The target is a cupin domain-containing protein from Paenibacillus.

Target sequence: MSNASLSNNIGIWELVEPGVRRKVFEPGRAMMMMEVHFEAGSQSSEHSLPYEQMSYCMKGRFEVVIGGQVHQLSAGKALVIPAGVPHSARALAPGILLDSFTPAR

Starting nanobody, numbered sequentially along the chain: DVQLQESGGGLVQAGGSLRLSCAASGSIFSTAIVGWWRQAPGKEREFVARISGSGSTRLADSVKGRFTISIDSAENTLALQMNRLKPEDTAVYYCFARDLGTYWGQGTQVTVSS

Backbone model:
Amino acid sequence: MSNASLSNNIGIWELVEPGVRRKVFEPGRAMMMMEVHFEAGSQSSEHSLPYEQMSYCMKGRFEVVIGGQVHQLSAGKALVIPAGVPHSARALAPGILLDSFTPAR
Amino acid sequence: DVQLQESGGGLVQAGGSLRLSCAASGSIFSTAIVGWWRQAPGKEREFVARISGSGSTRLADSVKGRFTISIDSAENTLALQMNRLKPEDTAVYYCFARDLGTYWGQGTQVTVSS
């Protein structure tokens, strides 16, 4: 399938939601990582992935909903999201998350 | 590999309706965030609507109240019902699916005449 976007390109910024952009880094054999930039008030869609994820807040403040429970995440802190658990994030200020996943895909 | 195929585009007069469909290979629609973006000539791609596996929806302000997004996970199809169409809705509409990667269809043209 062809497409007209930069999606799936390593190292390329992709607009994934209004106010949310991501850049996917070169995946390793077992892990992958992406950097996600949020405008204030923007929100990622709730979804559930078959991967364990760690979200590290590089900048800003976030409300992260994990399995229906609200967690606060601020700069310098990290959260673990177990595989299969629905989650979403909302930026309370302009923010940056560094998301790591295992296994890679 | 995920393959997405749009259908249902065409020419319609303002005030009319169209229903876009997107078929997918595999079961991507049961696990991914899926939806539609559109691009008018000379403009940047614009978010239209998405639906998550939990059924949660989000629509762009410009289409709220006029467009409805739905998914039939058993048939692995995504639909966009577009009502009260305006000339401003003229664009190529792209189906997308997103998990850790992003997959796009080839697009279907929607043209709304005044």

All structures and effects described here are computed predictions rather than measurements, and real binding may differ.

Problem: What does G53N+S54T, in the nanobody's CDR2 loop, do to the starting design?

Solution: It is predicted to strengthen binding greatly, and this variant becomes the parent. G53 had no stable contact, whereas the amide-bearing N53 hydrogen-bonds to the target's S48, backbone included. T54 keeps serine's hydrogen bond to target E46, adds one to that residue's backbone, and packs against target H47 and P86. Both side chains seem suited to this polar target loop, though their shares of the gain cannot be separated here.

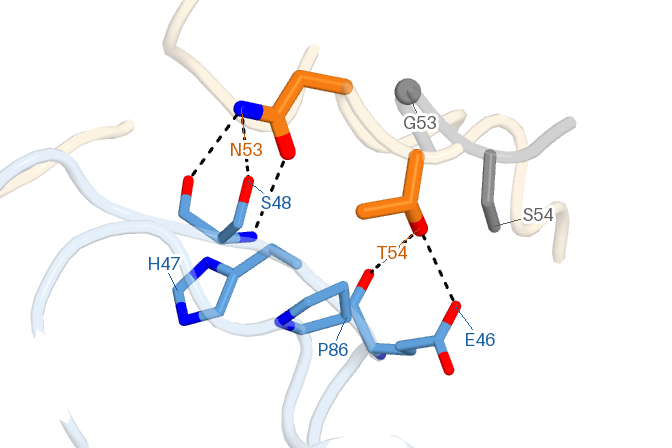
G53N+S54T beside target E46, H47, S48 and P86, with old side chains in gray, new ones in orange and target residues in blue. Each close-up shows one of several predicted models, with close polar atoms joined by dashes; the text counts only contacts that most of the models share.

Problem: How does Y103L, in CDR3, compare with the parent?

Solution: Predicted binding is essentially unchanged, so the parent stays. Y103 rests against the target's S5, which the smaller leucine only grazes. The aromatic ring's contact appears to contribute little.

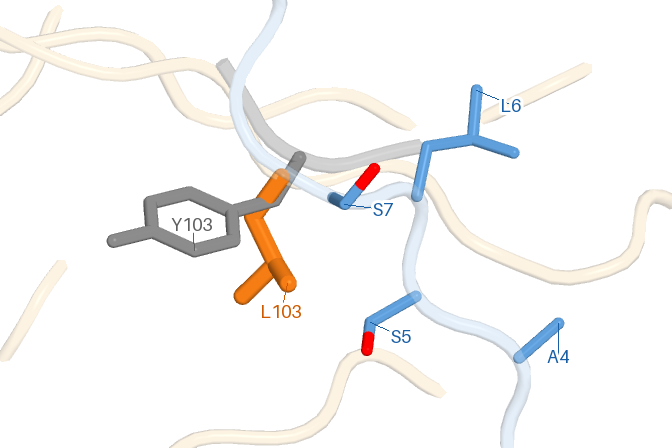
Y103L with target A4, S5, L6 and S7.

Problem: What follows from I33G+S52E, in CDR1 and CDR2?

Solution: The pair is predicted to weaken binding sharply and is discarded. Glycine gives up I33's packing on the target's S45 and H47. E52 still packs against that loop, but loses serine's hydrogen bond to the backbone of target E46 and brings a negative charge near target E17. Lost packing and charge repulsion are both plausible causes.

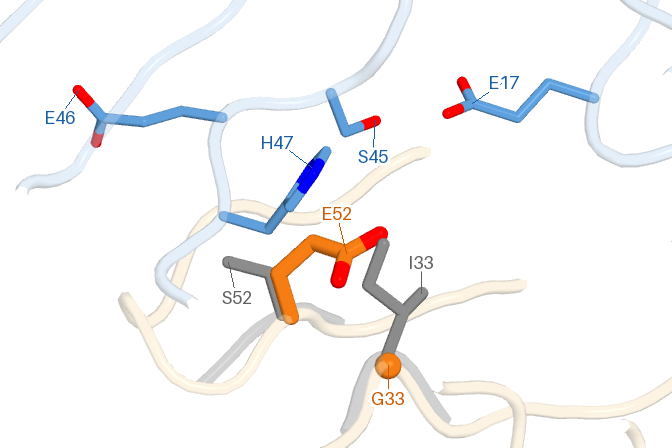
I33G+S52E with target E17, S45, E46 and H47.

Problem: How does the parent respond to S52P+Y103F, in CDR2 and CDR3?

Solution: A large weakening of binding is predicted, and neither mutation is kept. F103 packs on the target's S5 as tyrosine did. Proline, however, has neither a hydroxyl nor a backbone NH, and S52's bond to the target's E46 backbone disappears along with its packing on H47. The neighbouring N53 and T54 also rearrange their hydrogen bonds, so the proline is the likelier cause.

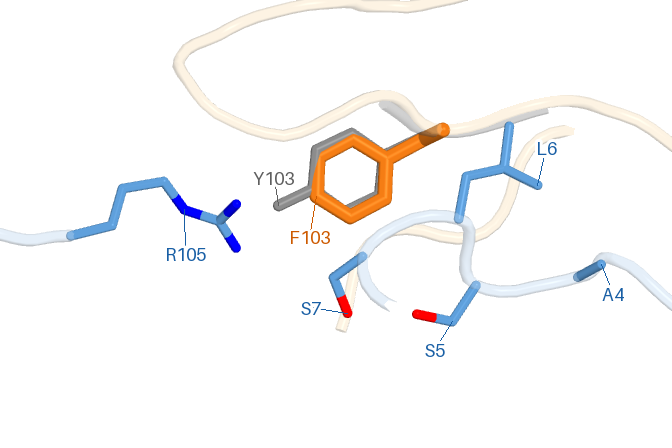
Y103F with target A4, S5, L6, S7 and R105.

Problem: What is the effect of N53T alone, in CDR2?

Solution: It is predicted to weaken binding, so N53 remains. Threonine packs against the target's H47 but makes none of asparagine's hydrogen bonds to S48, and the nanobody's T54 loses its bond to the target's E46 backbone. The longer reach of the amide probably matters here.

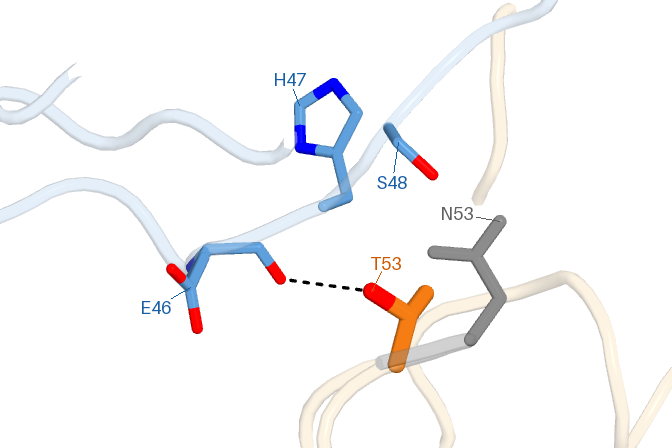
N53T with target E46, H47 and S48.

Problem: What happens with S52E+D99R, in CDR2 and CDR3?

Solution: This variant is predicted to weaken binding severely and is dropped. The model cannot place it reliably, so its contacts are unknown. In the parent, S52 bonds to the target's E46 backbone, and the backbone of D99 bonds to target R22. Glutamate near the acidic E46 and arginine near the basic R22 could each be repelled.

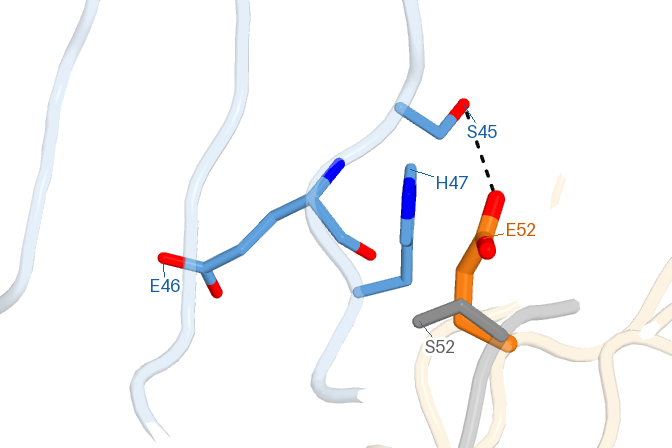
S52E with target S45, E46 and H47.

Problem: How does I33L+T54S, in CDR1 and CDR2, fare?

Solution: The model predicts much weaker binding, and the parent stands. L33 packs on the target's S45 but no longer on H47. S54 retains a hydrogen bond to target E46 while losing the bond to its backbone and the packing on H47 and P86. Threonine's methyl group may help seat the loop, although the leucine could share the blame.

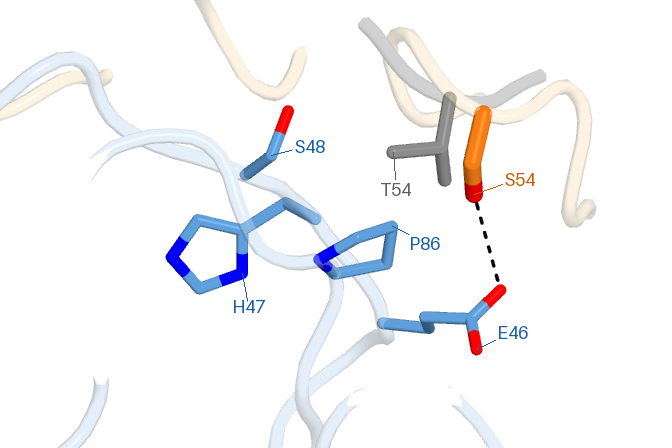
T54S with target E46, H47, S48 and P86.

Problem: What does N53S+G101S, in CDR2 and CDR3, do?

Solution: It is predicted to weaken binding and is not carried forward. The shorter S53 keeps only the backbone part of asparagine's hydrogen bonding with the target's S48. G101 bonded to target R22 through its own backbone, whereas S101 hardly meets that residue. Either loss could be responsible.

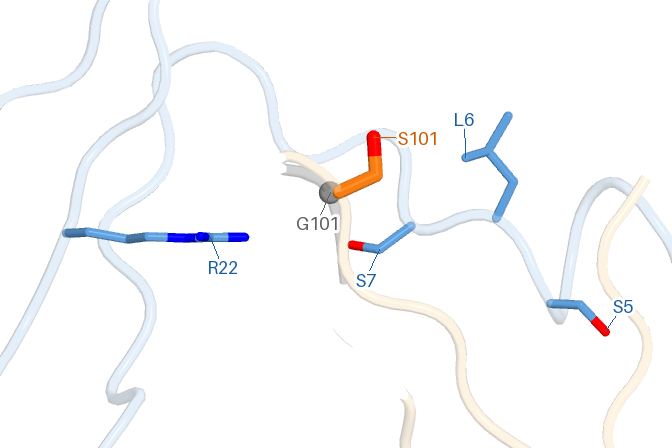
G101S with target S5, L6, S7 and R22.

Problem: What comes of T31I+I33L+R50Y+L100F, spread over all three CDRs?

Solution: Binding is predicted to stay about level, and the parent is retained. I31 makes no lasting contact, and L33 shifts from the target's S45 and H47 to E17. Y50 exchanges arginine's salt bridge with target E17 for packing on it and a hydrogen bond to the V16 backbone. F100 keeps leucine's packing on target M32, Y51 and F101 and extends it to M34 and R105. Gains and losses may be cancelling.

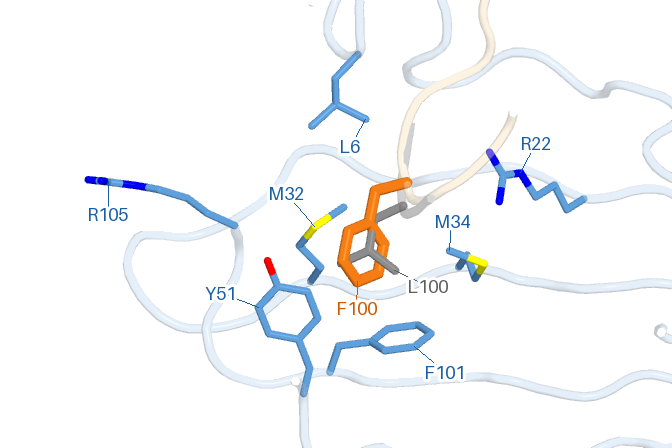
L100F with target L6, R22, M32, M34, Y51, F101 and R105.

Problem: How does T102K, in CDR3, affect the parent?

Solution: It is predicted to weaken binding markedly, so threonine stays. T102 hydrogen-bonds to both E14 and R22 of the target. Lysine forms a salt bridge with E14 but loses the link to R22. A short hydroxyl side chain can donate and accept hydrogen bonds, which probably suits these opposite charges better than a long cation does.

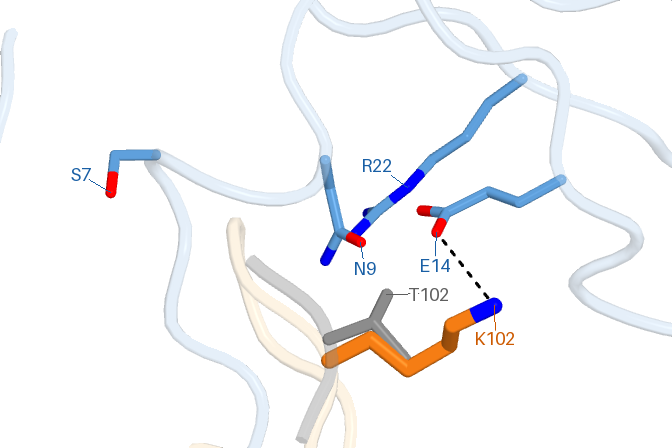
T102K with target S7, N9, E14 and R22.

Problem: And what about T102V at the same position?

Solution: Weaker binding is predicted, though by less than with lysine, and the parent is unchanged. Valine has threonine's shape without its hydroxyl. It packs on the target's E14 but cannot make the side-chain hydrogen bonds to E14 and R22, which suggests that shape alone is not enough.

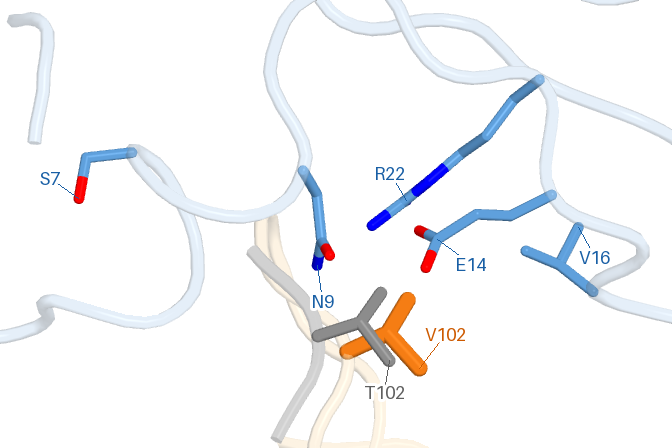
T102V with target S7, N9, E14, V16 and R22.

Problem: What is the result of T54K+S56V+R98F+G101T, across CDR2 and CDR3?

Solution: The set is predicted to weaken binding greatly and is discarded. No dependable binding position emerges. The mutations remove T54, which held the target's E46, H47 and P86, and R98, which bonded to the target's V16 backbone and paired with E17. Those losses look more serious than the changes at the lightly engaged S56 and G101, but no single cause can be assigned.

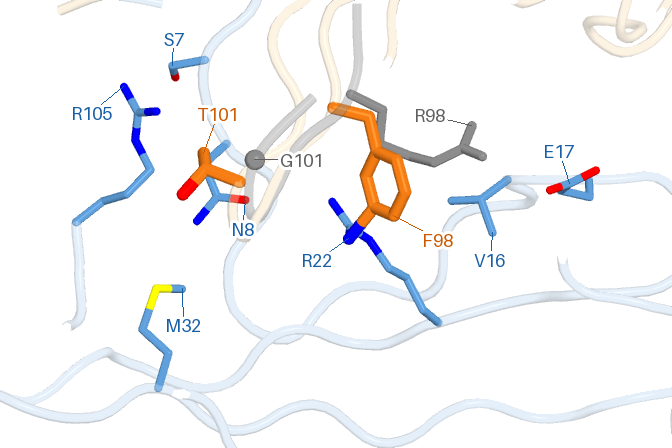
R98F+G101T with target S7, N8, V16, E17, R22, M32 and R105.

Problem: How does S52H+T102S, in CDR2 and CDR3, compare?

Solution: Binding is predicted to weaken sharply, and both mutations are dropped. The modelled complex is too uncertain to yield contacts. S102 retains a hydroxyl that could in principle serve the target's E14 and R22, whereas histidine puts a bulky ring where S52 lay against target E46 and H47. Crowding there is a reasonable but unproven explanation.

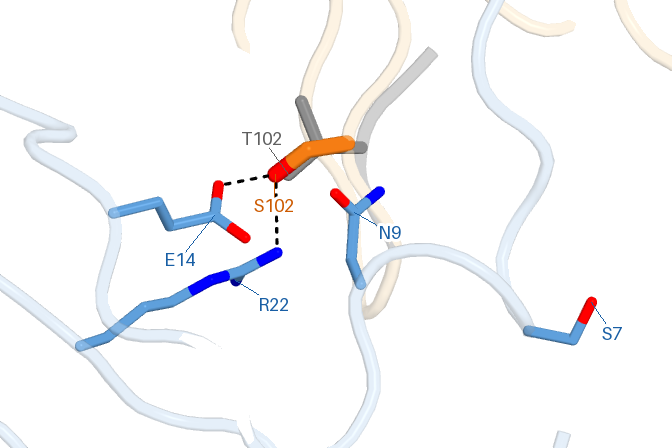
T102S with target S7, N9, E14 and R22.

Problem: What does R58N+L100V, in CDR2 and CDR3, bring?

Solution: It is predicted to weaken binding, leaving the parent in place. The short, neutral N58 loses arginine's salt bridge to the target's E17, its packing on P18 and its bond to the Q43 backbone. V100 still packs on target M32, Y51 and F101, but its backbone no longer bonds to R22. Both changes could contribute.

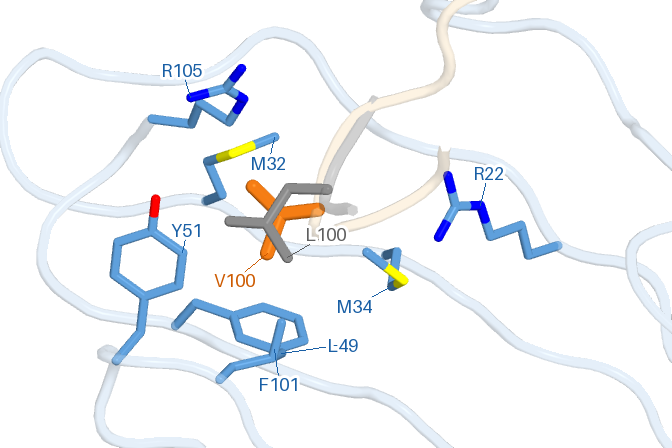
L100V with target R22, M32, M34, L49, Y51, F101 and R105.

Problem: What is the effect of S56R, in CDR2?

Solution: No clear change in binding is predicted, so S56 stays. Serine only brushes the target's E46, while arginine packs against it and forms a salt bridge. Meanwhile the nanobody's T54 loses its bond to the E46 backbone, which may offset the new charge pair.

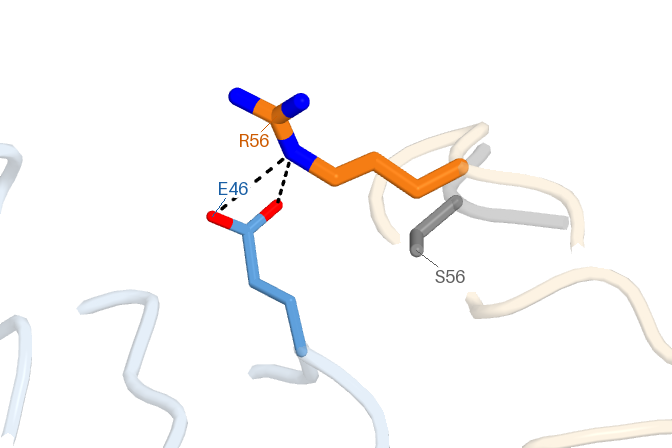
S56R with target E46.

Problem: What happens with A32M, in CDR1?

Solution: It is predicted to strengthen binding, and the variant becomes the parent. Neither alanine nor methionine makes a stable target contact here. Elsewhere, the nanobody's V2 and Q3 gain contacts with the target's A4 and M1, while the nanobody's R98 loses its salt bridge to target E17 and G101 its bond to target R22. The effect seems indirect, and the contacts do not show how methionine causes it.

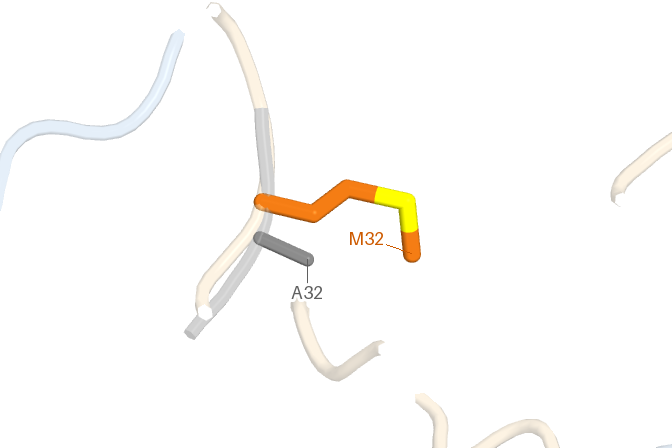
A32M, with no target residue near enough to be drawn.

Problem: How does this parent respond to I33F+N53G+S56G+T102N, across all three CDRs?

Solution: The combination is predicted to weaken binding severely and is set aside. It cannot be positioned with confidence. In the parent, I33 and S56 pack on the target's H47 and E46, N53 bonds to target S48, and T102 bonds to target S7, E14 and R22. Replacing N53 and T102, each already sensitive to mutation alone, is a likely contributor.

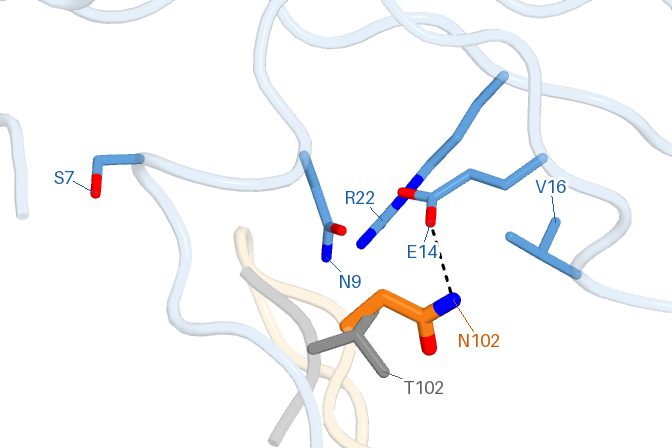
T102N with target S7, N9, E14, V16 and R22.

Problem: What does G101S, in CDR3, do by itself?

Solution: Predicted binding holds roughly steady, and the parent is kept. Glycine and serine both merely skim the target's L6 and R22, though the nanobody's L100 loses its packing on target R105. This tolerance hints that N53S caused the earlier decline with N53S+G101S, although the parent was different then.

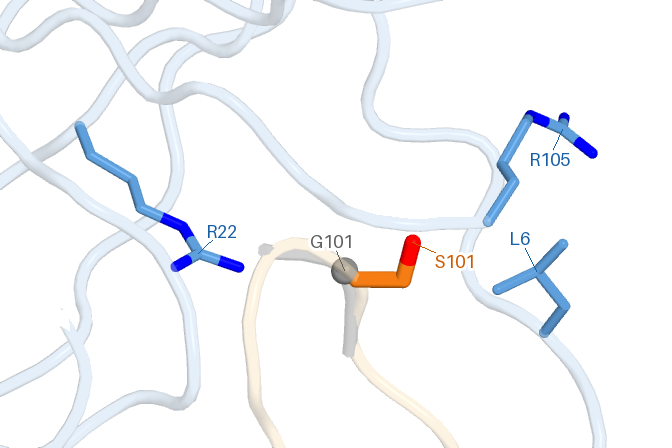
G101S with target L6, R22 and R105.

Problem: What is the outcome of I33T+R50S+L100F+G101S, across all three CDRs?

Solution: It is predicted to strengthen binding, and all four mutations are carried forward. T33 and S50 make no stable contact, giving up I33's packing on the target's H47 and R50's salt bridge with E17. F100 packs on target M32, M34, Y51 and F101, and its backbone bonds to N9 as well as R22. S101 remains marginal. The ring may fill this hydrophobic patch better than leucine, but L100F is never tested alone, so the credit belongs to the set.

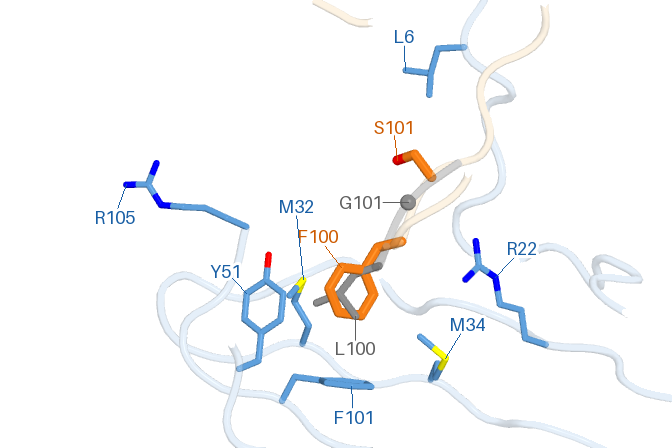
L100F+G101S with target L6, R22, M32, M34, Y51, F101 and R105.

This last variant is the best overall. It carries A32M+I33T+R50S+G53N+S54T+L100F+G101S, has a confidently modelled interface, and is predicted to bind far more strongly than the starting design.

Final nanobody: DVQLQESGGGLVQAGGSLRLSCAASGSIFSTMTVGWWRQAPGKEREFVASISNTGSTRLADSVKGRFTISIDSAENTLALQMNRLKPEDTAVYYCFARDFSTYWGQGTQVTVSS

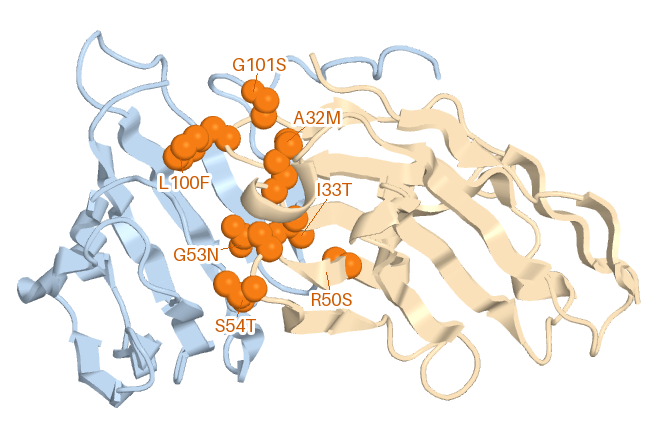
The whole final complex, with the target in pale blue, the nanobody in pale orange and side chains that differ from the start as orange spheres.

Against the target's E46–S48 loop, the predictions favor compact hydrogen-bonding side chains in CDR2: serine at 52, asparagine at 53 and threonine at 54. In CDR3 they favor a large hydrophobic residue at 100, facing target M32, M34, Y51 and F101, and threonine at 102, whose hydroxyl can reach target E14.

The best design also keeps R58, paired with target E17, and R98, against target V16 and R22. Its framework residues W37 and F47 cover target L15, V16 and P18, while its own N-terminus and W104 make backbone bonds to the target's N-terminal segment. Methionine at nanobody position 32 is favored despite making no stable contact.

The predictions argue against shortening N53 or putting lysine or valine at 102, and every variant that replaces S52 fares much worse, though always with a second mutation present. Salt bridges alone are a poor guide: adding one at nanobody position 56 or 102 brings no predicted gain, and the best design does without the one from R50.